# Substitutions in a nanobody against a DUF5655 domain-containing protein

Target, a DUF5655 domain-containing protein from Clostridiales bacterium: MDLAFAELDFFRDGQDKLPIYLALRADFTALAPGCEVRVHKTSISFSAPRPFVYVGFPFRKNYKGWPDRHLVISFNADGPREHPQVVQSTFIRNKLYTIHAVVPYPGELDPELLGMVRFSLHYRNPSGGKT

Starting nanobody, numbered sequentially along its chain: EVQLLESGGGLVQPGGSLRLSCAASGRTFRIHAMGWFRQAPGKGREFVATIRRSDGSTYYGDSVKGRFTISRDNSKNTAYLQMNSLRAEDTAVYYCAALLVPVSIPDIPALYTYWGQGTQVTVSS

Here is the predicted structure of the unmutated complex.
Amino acid sequence: MDLAFAELDFFRDGQDKLPIYLALRADFTALAPGCEVRVHKTSISFSAPRPFVYVGFPFRKNYKGWPDRHLVISFNADGPREHPQVVQSTFIRNKLYTIHAVVPYPGELDPELLGMVRFSLHYRNPSGGKT
Amino acid sequence: EVQLLESGGGLVQPGGSLRLSCAASGRTFRIHAMGWFRQAPGKGREFVATIRRSDGSTYYGDSVKGRFTISRDNSKNTAYLQMNSLRAEDTAVYYCAALLVPVSIPDIPALYTYWGQGTQVTVSS
């Protein structure tokens, strides 16, 4: 699926972060071929069919120790996650957490972090007897 | 990651020809398209040409259309730029670049994730 104008427009005031997004988009669309990419006011969601990861601008500029140029990815898990790029695990309800990770680079996503996004994909979109 | 290595630059007389190569290594399965940009002193990077991995579709900048031909050898993960009828205005550093994301019009540098270090092409008497 070709990159949409809305995706480019999302970065009109953060063009220095577009290279990070494009690398993430490549990783997430490879992880879930045919996933839907939707642009919202403050995030871009990847869904297959339910959202499994969001990409957004940092909502707090006080992520101290991180380069100014970064994006935040958000995805779900059954509990907290620990990784150098994970800055927050937020409890939502029993067996449901939102994990927030900082991505300060325009290259391939860290393999452990991509594995956590893969978990989110299947956790949000269980096969339920489907193949 | 992907690494790109350009070769084939040099000095050539007006009207001459030159062939650039760009070899990709690393996780090359991620590459959607490979292309070339050029940068003359004091100018931004200008789109030259891009070739799509899947079907070999080609895209050319207006200033080089009809004179330059981009091609690819899939077995070597290499793109080639055949430059004919060279002019002084073609003098620049030529950069190979890799596009990971399918786009309709692949002519903006910001769309490209990986870049080579560049090779100098000089067209002069």

All structures and binding outcomes here are predictions from modeled target–binder complexes, not measurements.

## Step 1: P to S at position 102

What happens when serine replaces proline in the nanobody's CDR3 loop?

The variant ranks lower than the starting design, which remains the running best. P102 rests against target M1 and D2 and forms a backbone hydrogen bond with target L3. The serine variant cannot be placed reliably, perhaps because the loop becomes more flexible.

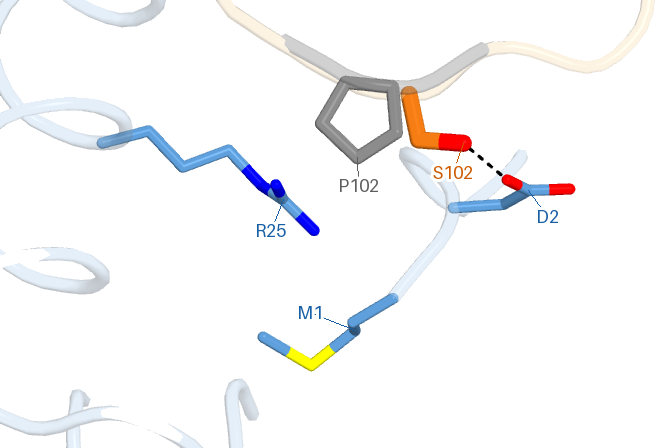
P (gray) to S (orange) at position 102, with target M1, D2 and R25 in blue. Throughout, dashed lines are the polar contacts of just the one model drawn; the text counts only contacts that most of the models share.

## Step 2: A to L at position 110

How does a larger nonpolar side chain fare at this CDR3 position?

It outperforms the running best in silico and is carried forward. Alanine only grazes target L18 and L22, whereas leucine nestles against the target's helical residues Q15, L18 and P19. Its longer reach probably buries more nonpolar surface.

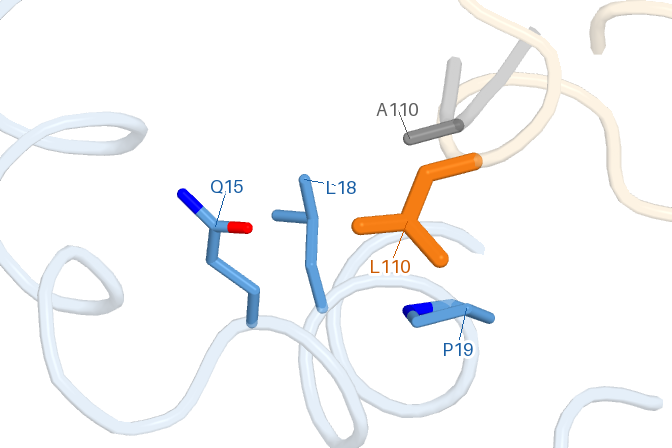
A to L at position 110, with target Q15, L18 and P19.

## Step 3: P to A at position 102

What does alanine do in place of this CDR3 proline?

The variant is predicted to bind worse than the running best and is dropped. Alanine keeps the backbone hydrogen bond to target L3 and the contact with D2, but loses target M1. That difference alone does not establish the cause.

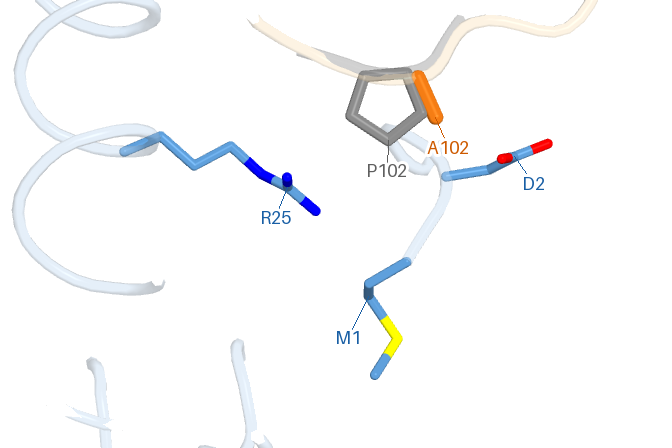
P to A at position 102, with target M1, D2 and R25.

## Step 4: Y to H at position 114

How does histidine compare with tyrosine at the end of CDR3?

It ranks far worse, so tyrosine stays. Y114 only brushes target G107 and E108, yet the variant has no dependable binding pose. Such light contacts do not explain so large a drop.

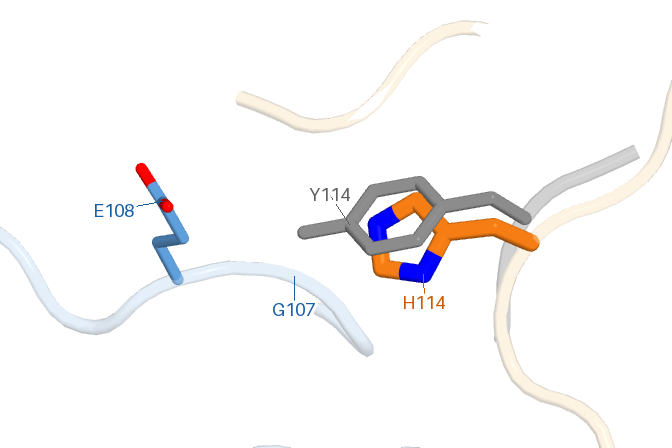
Y to H at position 114, with target G107 and E108.

## Step 5: L to I at position 111

What follows from exchanging this CDR3 leucine for its isomer?

The substitution is expected to reduce affinity and is not kept. Both side chains lie against target L22, so the contacts leave the result unexplained. Branching nearer the backbone may suit the loop less well.

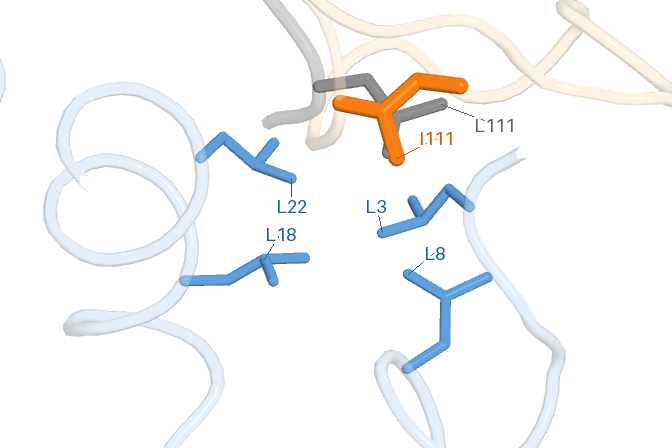
L to I at position 111, with target L3, L8, L18 and L22.

## Step 6: V to I at position 101

What does one extra carbon do at this CDR3 site?

The variant ranks far lower than the running best and is discarded. V101 sits against target L3, L22 and R25, while isoleucine yields no trustworthy arrangement of the complex. The space may be too tight for a larger residue.

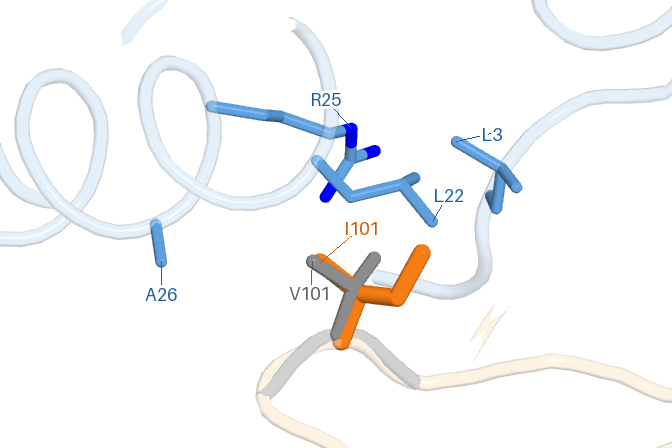
V to I at position 101, overlaid on the earlier design's pose, with target L3, L22, R25 and A26.

## Step 7: L to D at position 111

How does an acidic residue fare here in CDR3?

It underperforms heavily in silico, and leucine is retained. L111 makes a nonpolar contact with target L22, but the aspartate variant cannot be positioned with confidence. Burying a charge beside that leucine is probably costly.

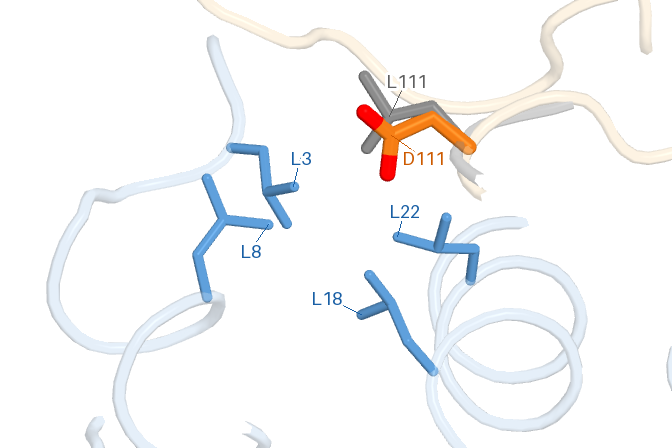
L to D at position 111, overlaid on the earlier design's pose, with target L3, L8, L18 and L22.

## Step 8: V to W at position 101

What happens when this CDR3 valine becomes aromatic?

Binding is predicted to be far worse, so valine remains. Where V101 fits against target L3, L22 and R25, tryptophan gives no reliable pose. Together with the isoleucine result, this suggests a size limit.

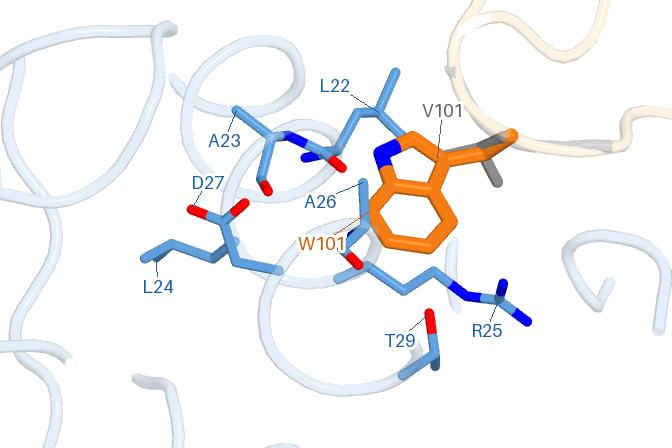
V to W at position 101, overlaid on the earlier design's pose, with target L22 through D27 and T29.

## Step 9: R to K at position 30

How does lysine compare with arginine here in CDR1?

It ranks far worse and is set aside. R30 forms a salt bridge with target D27 and leans on target E108, whereas the variant's placement is uncertain. Both residues are positive, so arginine's reach and broad hydrogen-bonding tip probably matter beyond charge.

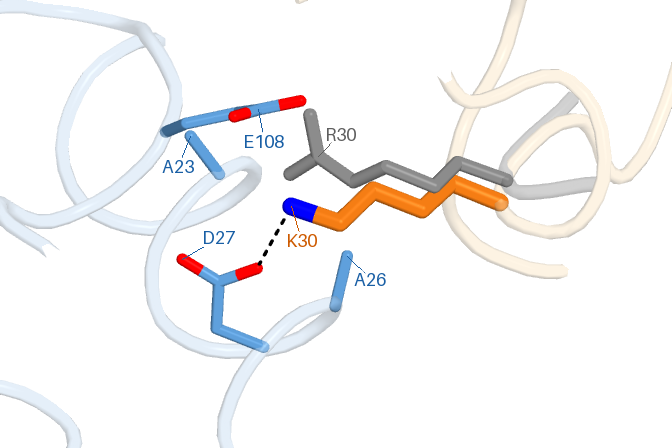
R to K at position 30, with target A23, A26, D27 and E108.

## Step 10: V to L at position 103

What comes of lengthening this nonpolar CDR3 side chain?

The substitution is expected to reduce affinity sharply, leaving the running best unchanged. V103 lies against target L3, and no convincing pose emerges with leucine. This spot may need valine's compact shape.

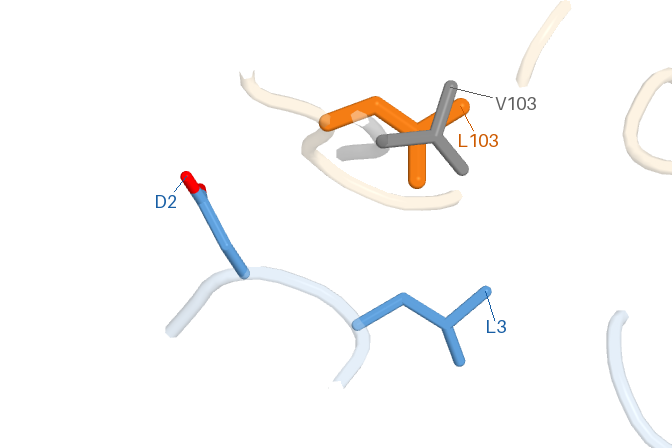
V to L at position 103, with target D2 and L3.

## Step 11: T to V at position 113

What does trading a hydroxyl for a methyl group do in CDR3?

The variant ranks higher and becomes the running best, adding V113 to L110. Threonine only skims target A23 and P106, while valine settles against P106. A similarly sized but fully nonpolar side chain plausibly suits that proline ring better.

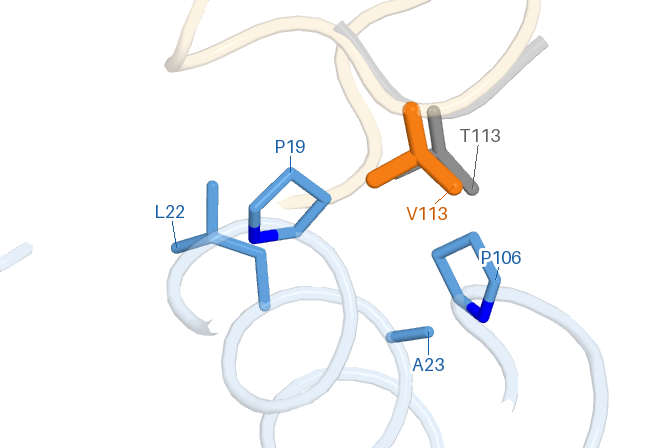
T to V at position 113, with target P19, L22, A23 and P106.

## Step 12: R to H at position 27

How does histidine fare in place of this CDR1 arginine?

The variant is predicted to bind better, and H27 joins the running best. Both residues lie against target E108, but arginine's salt bridge to it becomes a hydrogen bond. Nanobody R30 gains a salt bridge to E108, and nanobody V113 takes over from V101 against target L22. The benefit may come from this wider rearrangement.

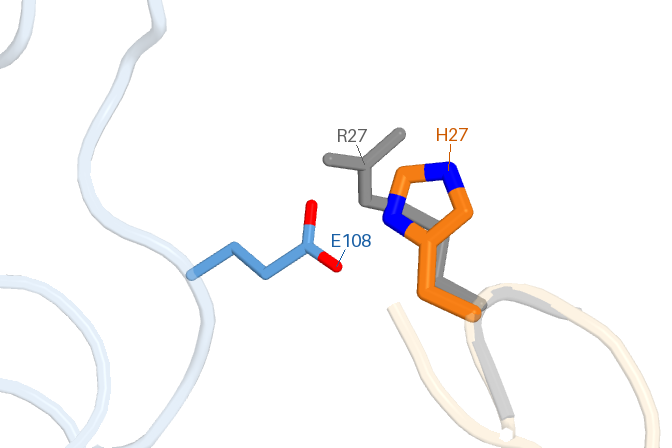
R to H at position 27, with target E108.

## Step 13: P to A at position 102

What does this CDR3 substitution do with H27 and V113 present?

It ranks about level with the running best, which keeps proline. Alanine again loses target M1 while preserving the D2 contact and the backbone bond to L3. Nanobody V101 gains target L3 and loses A26. The contrast with step 3 suggests that a substitution's cost depends on the surrounding design.

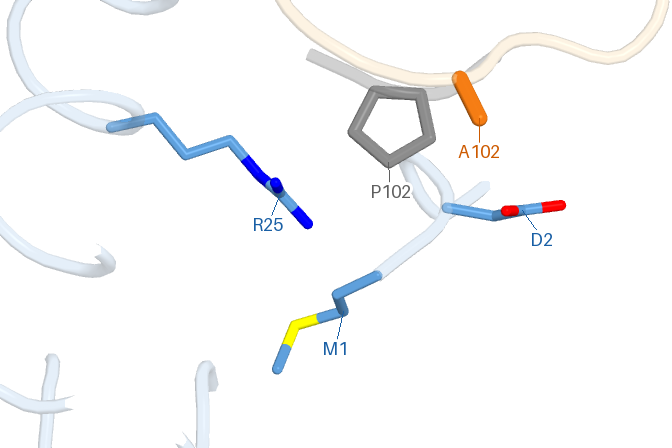
P to A at position 102, with target M1, D2 and R25.

## Step 14: L to Y at position 111

How does an aromatic ring fare at this CDR3 position?

It underperforms in silico and is not adopted. In the running best, L111 lightly touches target L3, L8, L18 and L22. Tyrosine presses more closely on L8 and L18, while nanobody V101 gains target L3 and L22 but loses A26. The added contacts do not explain the decline, though this leucine-rich patch may prefer leucine's shape.

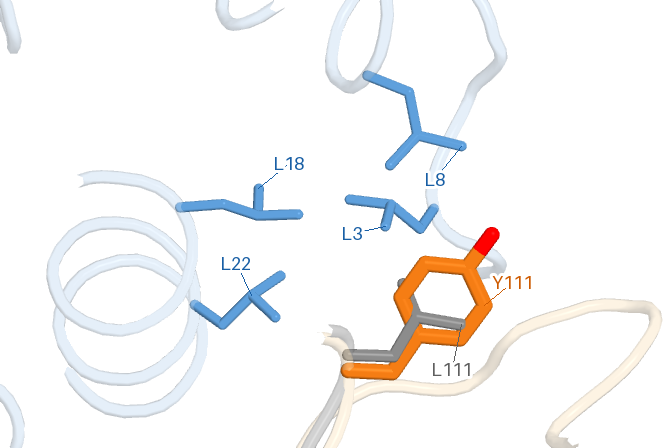
L to Y at position 111, with target L3, L8, L18 and L22.

## Step 15: L to M at position 100

What happens with an unbranched side chain here in CDR3?

The variant ranks far lower, so leucine stays. L100 sits against target A26, which methionine scarcely reaches. Branched leucine probably covers that small nonpolar residue better than flexible methionine does.

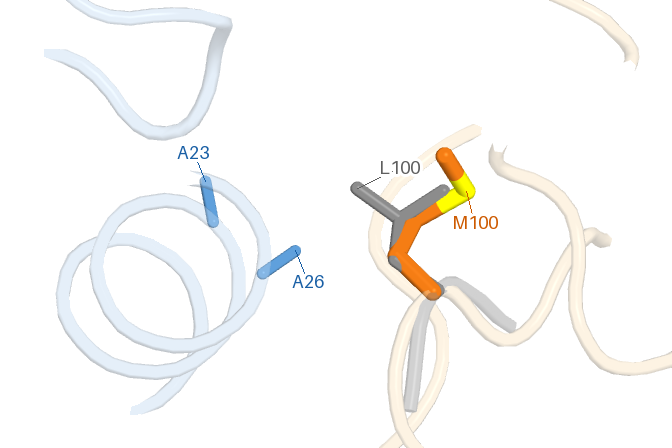
L to M at position 100, with target A23 and A26.

## The overall best design

The best design combines A to L at position 110, T to V at position 113 and R to H at position 27. It ranks far better than the start, and its interface is predicted with moderate confidence.

Final sequence: EVQLLESGGGLVQPGGSLRLSCAASGHTFRIHAMGWFRQAPGKGREFVATIRRSDGSTYYGDSVKGRFTISRDNSKNTAYLQMNSLRAEDTAVYYCAALLVPVSIPDIPLLYVYWGQGTQVTVSS

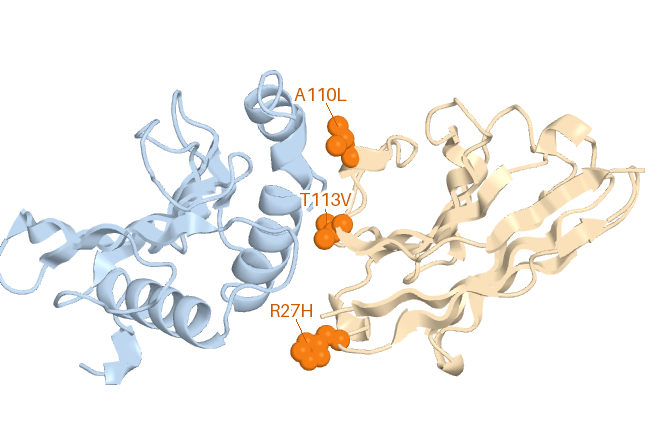
The final complex, with the target pale blue, the nanobody pale orange and the substituted side chains as orange spheres.

## What this target wants from a binder

The predictions favor a closely fitted, nonpolar CDR3. Nanobody L100 and V101 cover the target helix around R25 and A26, and V103 meets target L3. Position 102 supplies a backbone hydrogen bond to L3, with proline the safest choice. Leucine at 110 reaches target Q15, and valine at 113 meets target L22 and P106.

Near the target's acidic D27 and E108, the models favor polar CDR1 partners: arginine at 30 for salt bridges and histidine at 27 for a hydrogen bond. The nanobody's framework residue E1 also hydrogen-bonds to E108, although no step tests it.

The predictions argue against enlarging nanobody V101 or V103, putting serine at 102, or replacing L111 with aspartate, isoleucine or tyrosine. They also disfavor lysine at 30, methionine at 100 and histidine at 114, so similar chemistry is no guarantee of a similar fit.